Nanobody substitutions at a helix and loop of ribosome-binding factor A

The starting design is a 112-residue nanobody set against two helical stretches and a loop of ribosome-binding factor A from Bacteroidota. All structures and outcomes here are computed, and none is measured in an assay.

Target sequence: MSETIVQKKLAKLVQQELSNLISVEHAYTPGALLTIHLVRVTADLSLAKVYITVLPDGKLEAAVQALNDNAWAVRYSLAQRIRNKVRKIPELRFYADDSFIEADRINQLIDGLDIPPPSPEDDDADPV

Starting nanobody, numbered sequentially along the chain: EVQLVESGGGLVQAGGSLRLSCVASGITLGIFLTAWYRQPPGNERDWVATIMPKGTYYADSVKGRFTVSRDNAKNTLYLQMNSLEPEDTATYYCWDGEHNIWGQGTLVTVSS

Predicted complex (target, then binder):
Amino acid sequence: MSETIVQKKLAKLVQQELSNLISVEHAYTPGALLTIHLVRVTADLSLAKVYITVLPDGKLEAAVQALNDNAWAVRYSLAQRIRNKVRKIPELRFYADDSFIEADRINQLIDGLDIPPPSPEDDDADPV
Amino acid sequence: EVQLVESGGGLVQAGGSLRLSCVASGITLGIFLTAWYRQPPGNERDWVATIMPKGTYYADSVKGRFTVSRDNAKNTLYLQMNSLEPEDTATYYCWDGEHNIWGQGTLVTVSS
């Protein structure tokens, strides 16, 4: 994936500050550790896609739902930490980080079917 | 001075109820992430309950018996504890996750 320097810097900042804010054991899923694996920011800088993992993984979907239900509040708190460092605070959307398994499964299907890729494939396992 | 102060702990018989309060001063409670934890004697601190604008969350051991709530006008977080059991004996702490501030704790003792 080809990201601009600005996208990469914003993604790194968001990941660092959200990790300080929300990577707390047990905060909204009992017995679970939440980790932000990856943040990707859209080209217009309007949206930060936040990929999380939770241990044990049985709590992952509940954590994703809780964060998305409260995304406006998480964004407000993030803004208090970074508004002096950025021109625009992106909206937040949280995703379960099971993409390794799904990306591997899709890539195996594509390779086995011998079909033209619908896009240059490197854009899917985050195609860089 | 910024602090969280818990109150409402005490000695209660099994089956009883208590209501804990946590008042923030010097700062407004975080809007997204506030919680109660407890530390049983001789053990590590365990999560009890969390309140967010959309949702409340509970440890399995207290679900159905405890209720977390907050009053923003009073800058206060609450924990209503019903059907108390001796295993609920602990020092209870409130936590503001956005500011990473803990209260000093209030002791709850449940006698059988």

In CDR1, binder I31 and F32 lie along the target helix bearing A73, with F32 also reaching target L21 and I22, while binder L33 meets target A27 and Y28 in the loop. In CDR2, binder T50, M52, P53, K54 and Y57 span that loop and target A66 to A73. Framework Y37 and W47 also contact the loop. In CDR3, binder W95 rests on target V24, and binder E98 hydrogen-bonds to target S77 and R81.

In trial 1, the M52->Y/G97->D variant of the binder loses much of its predicted affinity. Binder M52 originally lies against target Y28 and N70, and binder G97 grazes target L21. The variant has no reliable pose, so a bulky ring at 52 and a charge near leucine are only possible causes.

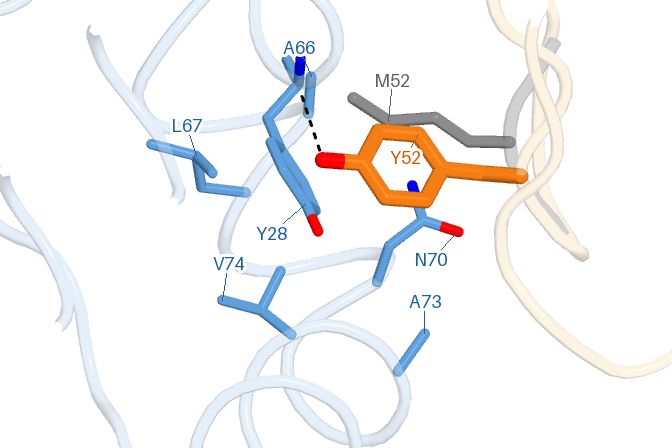
M52->Y near target Y28, A66 and N70, with the old side chain gray, the new one orange and target residues blue. Dashes in these pictures mark polar contacts in a single prediction; the text counts only contacts that most of the models share.

With F32->L/Y57->W in trial 2, the binder is predicted to grip the target better. Binder L32 keeps target A73 and V74 but gives up L21 and I22, while binder W57 covers target Y28 and A66 as tyrosine did. A compact hydrophobe on the helix or a broader ring by the loop could account for the gain. Both substitutions are carried forward.

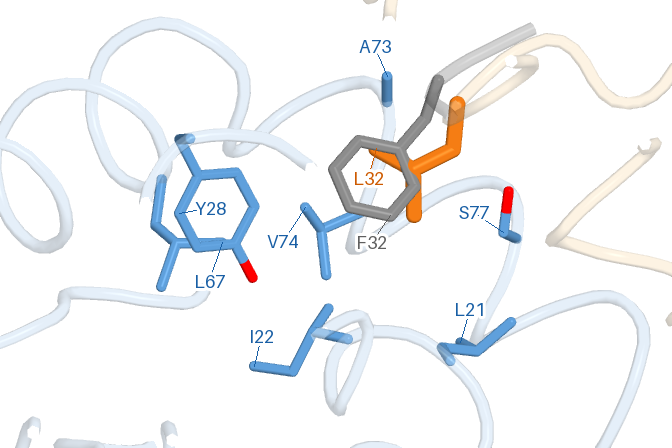
F32->L among target L21, I22, A73 and V74.

Trial 3 tests L32->F/M52->F, and modelled binding drops sharply. Binder F32 regains target L21 and I22 and adds S77, and binder F52 adds target A66. However, binder W47 loses target H26 and binder T50 no longer packs against target A27. The two rings may loosen the hold on the loop despite their added contacts.

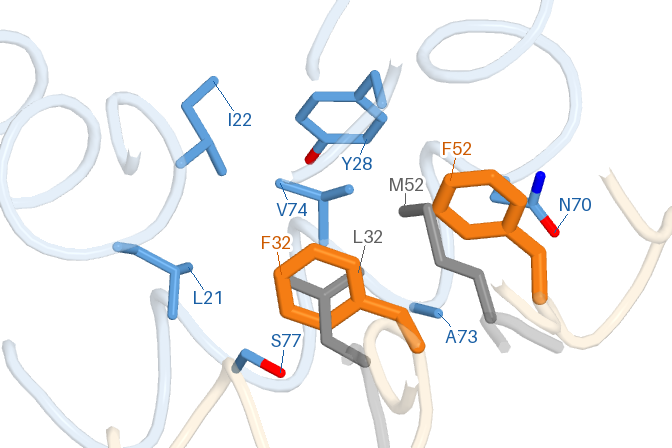
L32->F/M52->F near target L21, Y28, N70 and V74.

In trial 4, K54->R/W57->N makes for a much worse predicted binder. Binder R54 keeps its backbone hydrogen bond to target N70 but leaves D69. Binder N57 touches target P30 in place of Y28 and A66, plausibly because a small amide cannot cover the surface that tryptophan does. Either change could be responsible.

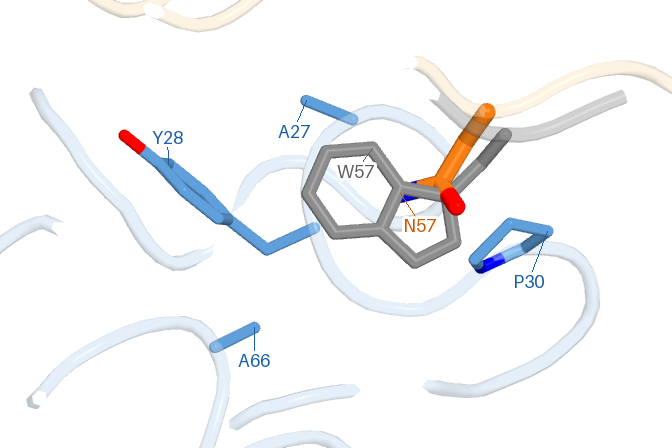
W57->N beside target Y28, P30 and A66.

Once E98->Y is made in trial 5, the binder is expected to grip more tightly than the best design so far. Binder Y98 gives up glutamate's hydrogen bond to target S77, keeps the backbone bond to R81, and lies against L21, S77, Q80 and R81. The ring probably suits the leucine and the nonpolar stems of the long side chains. Binder T50 also gains a hydrogen bond to the backbone of target A27. This substitution is kept.

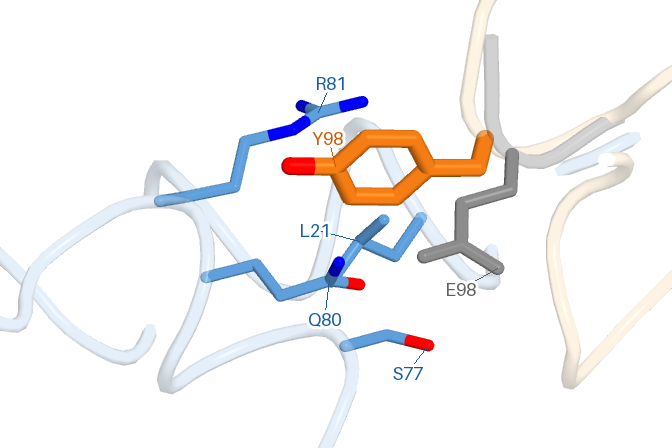
E98->Y with target L21, S77, Q80 and R81.

The L33->Q variant of trial 6 loses predicted affinity. Binder Q33 leaves target Y28 to touch A27 and hydrogen-bond to the backbone of L21. Binder W47 loses target A27, and binder W95 loses target V24. The new polar bond apparently does not repay the lost nonpolar packing.

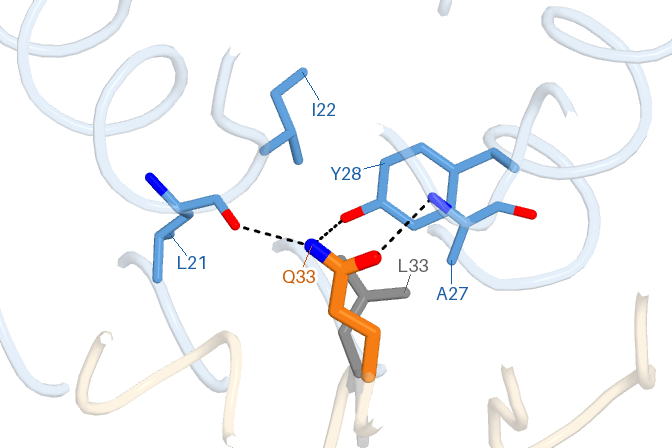
L33->Q near target L21, A27 and Y28.

With L32->A/P53->R in trial 7, the modelled grip is far worse. The original side chains cover target W72, A73 and V74, and the variant cannot be placed with confidence. Alanine may leave a gap, or arginine may fit this nonpolar patch poorly.

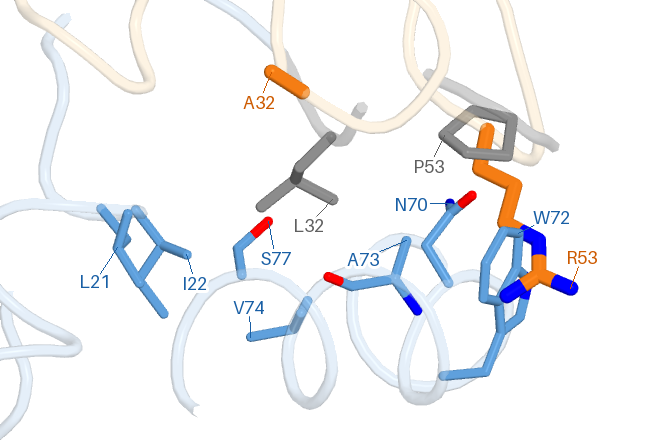
L32->A/P53->R laid onto the earlier pose, by target W72, A73 and V74.

Trial 8 tests L33->Q/P53->L, and computed binding falls steeply. Binder Q33 now only brushes the target loop and L21, while binder L53 retains proline's partners, target W72 and A73. The loss exceeds that with glutamine alone, which suggests that proline contributes something beyond contact, perhaps the shape of CDR2.

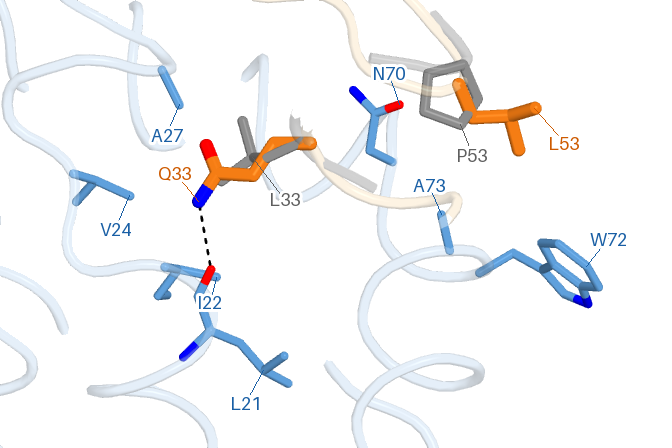
L33->Q/P53->L with target L21, A27, W72 and A73.

In trial 9, P53->I/Y98->S yields a far weaker predicted binder. It removes both the proline on target W72 and A73 and the ring spanning target L21 to R81. No dependable pose remains to show which loss matters more.

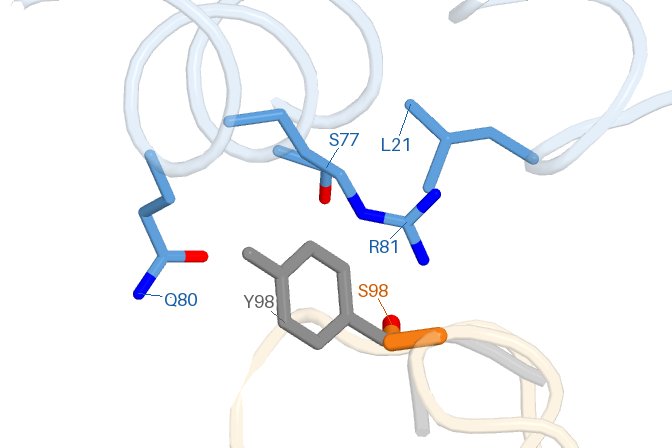
Y98->S laid onto the earlier pose, near target L21, S77, Q80 and R81.

Once K54->R/Y98->G is made in trial 10, the binder is expected to hold more loosely than the best design so far. Binder R54 preserves the contacts with target D69 and N70, but binder G98 scarcely reaches tyrosine's partners. Binder L32 moves from target A73 and V74 to Y76, and binder T50 loses its bond to target A27. The missing ring may let the binder shift, though it is not tested alone.

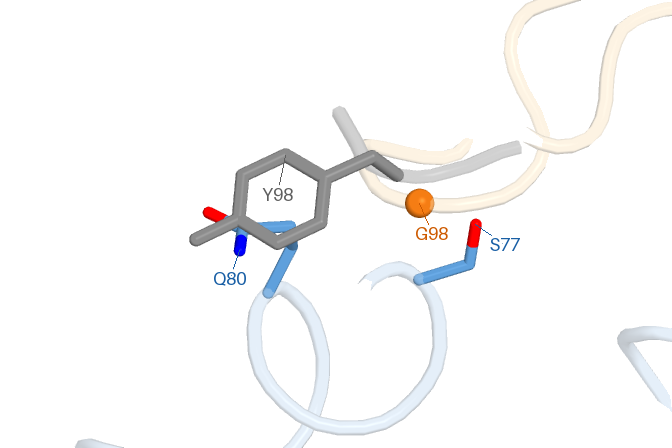
Y98->G near target S77 and Q80, with the old binder laid onto the new pose.

The M52->I variant of trial 11 has lower predicted affinity. Binder I52 still meets target Y28 and N70, but binder L32 leaves target A73, and binder W47 and T50 lose their packing and hydrogen bond, respectively, with target A27. A branched side chain may fit less easily here than flexible methionine.

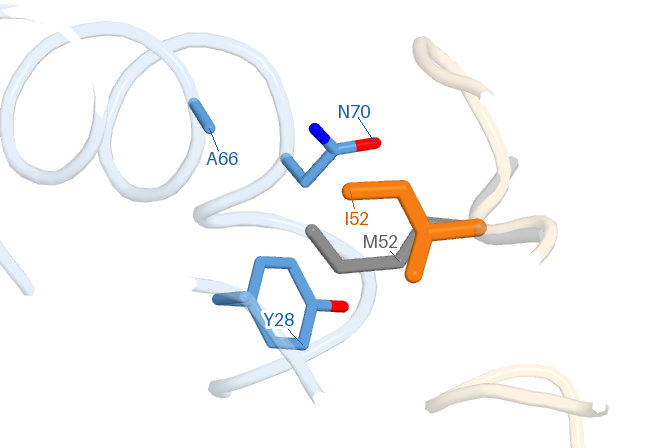
M52->I beside target Y28, A66 and N70.

With K54->L in trial 12, the binder is predicted to grip far worse. Binder K54 lies against target D69, with its backbone bonded to N70, and the variant has no credible pose. Losing a positive charge beside aspartate is a plausible cause, although the contacts do not establish a salt bridge.

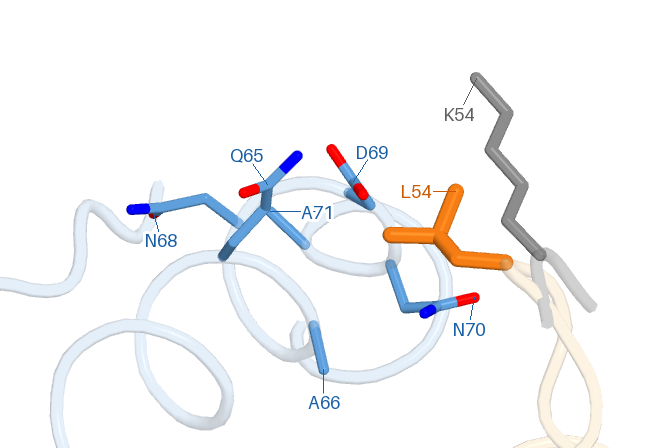
K54->L laid onto the earlier pose, near target D69 and N70.

Trial 13 tests P53->R/Y98->Q, and modelled binding drops heavily. Polar side chains replace the proline on target W72 and A73 and the ring by target L21. The pose is too uncertain to assign the loss to either.

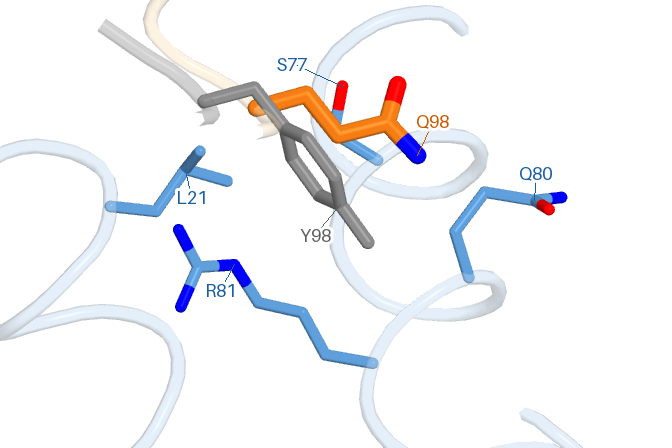
Y98->Q near target L21, S77, Q80 and R81.

In trial 14, P53->W/Y98->T makes for a worse predicted binder. Binder W53 retains target W72 and A73 and adds a backbone hydrogen bond to N70. Binder T98 keeps only the backbone bond to target R81, and several loop contacts at target A27 and Y28 disappear. A large ring can evidently be accommodated at 53, but the pair does not match proline and tyrosine.

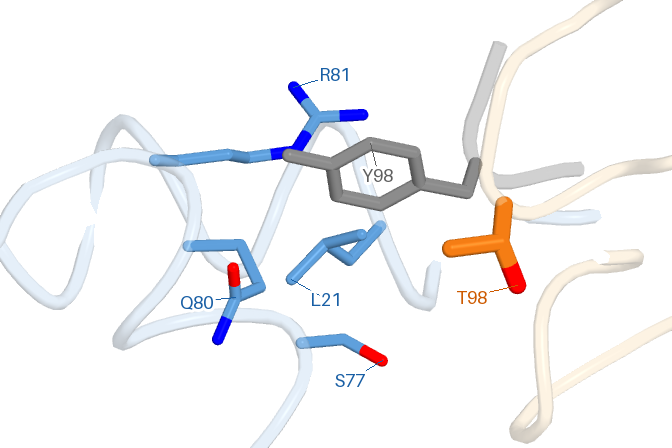
Y98->T with target L21, S77, Q80 and R81.

Once L32->R/W57->F is made in trial 15, the expected grip is much looser than that of the best design so far. Arginine brings a charge to the site on target A73 and V74, and phenylalanine offers less surface to target Y28 and A66. The charge seems the harsher change, but no trustworthy pose supports that inference.

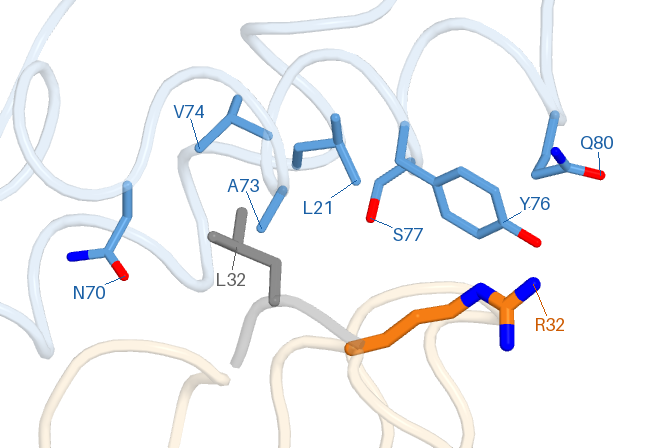
L32->R near target A73, V74, Y76 and S77.

The M52->N variant of trial 16 suffers a large loss of predicted affinity. Its placement on the target is unresolved. A short, polar side chain probably cannot replace methionine's nonpolar contact with target Y28.

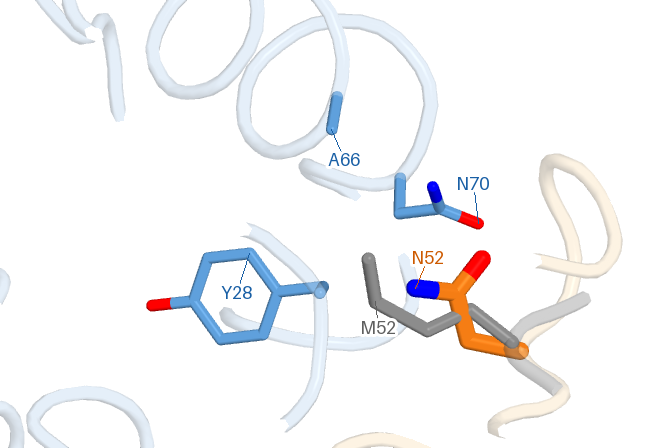
M52->N laid onto the earlier pose, by target Y28, A66 and N70.

With L33->V/M52->R in trial 17, the computed grip is far worse. Both original binder residues touch target Y28, and the variant finds no convincing pose. Shortening one and charging the other could each disturb the packing around that ring.

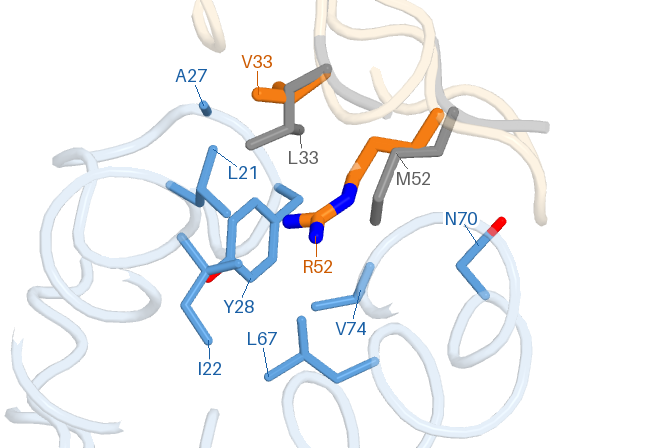
L33->V/M52->R laid onto the earlier pose, near target A27, Y28 and N70.

Trial 18 tests L33->F, and predicted binding drops sharply. Binder F33 keeps target Y28 and adds I22, while binder W47 loses target H26. These small contact changes do not explain so large a loss, though the ring may crowd the loop.

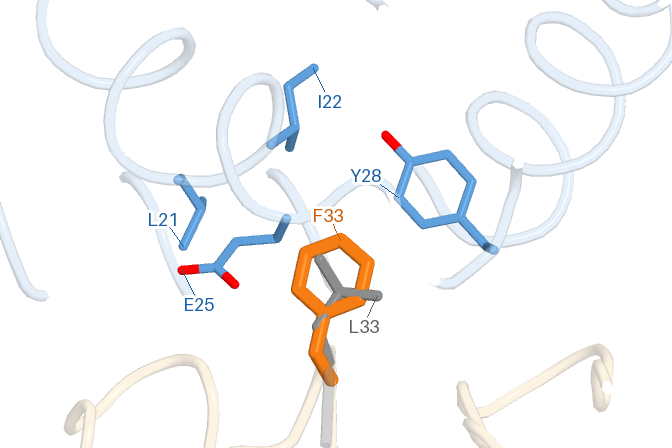
L33->F among target L21, I22, E25 and Y28.

The best design overall is that of trial 5, carrying F32->L/Y57->W/E98->Y. It is predicted to bind better than the starting design, with moderate confidence in the modelled interface.

Final sequence: EVQLVESGGGLVQAGGSLRLSCVASGITLGILLTAWYRQPPGNERDWVATIMPKGTWYADSVKGRFTVSRDNAKNTLYLQMNSLEPEDTATYYCWDGYHNIWGQGTLVTVSS

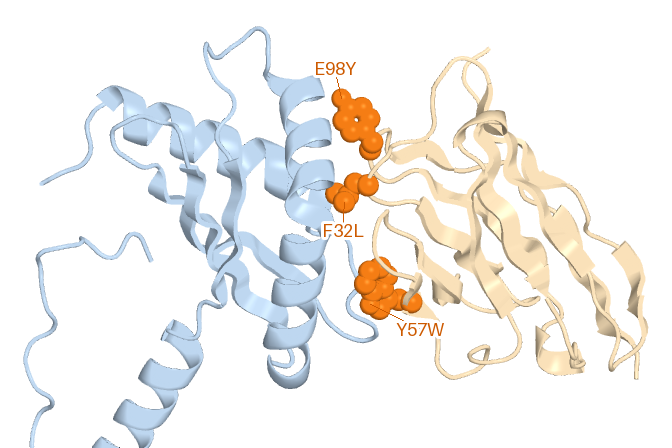
The final complex, with the target pale blue, the binder pale orange and the side chains at F32->L/Y57->W/E98->Y as orange spheres.

For this target, the predictions favor nonpolar side chains of closely matched size. Target Y28 is best served by binder leucine at 33, flexible methionine at 52 and, probably, a broad aromatic at 57. On the helix, they favor leucine at binder 32 against target A73 and V74, and proline at 53 against target W72 and A73, although both were varied only in pairs. Lysine is preferred at binder 54 beside target D69, and tyrosine at 98 across target L21, S77, Q80 and R81. Binder W47 and T50 should keep their hold on the loop, which weakens in several poorer variants. The predictions disfavor polar, branched or aromatic replacements at 52, glutamine or phenylalanine at 33, and leucine at 54, and, less certainly, arginine at 32 or 53 and small side chains at 98.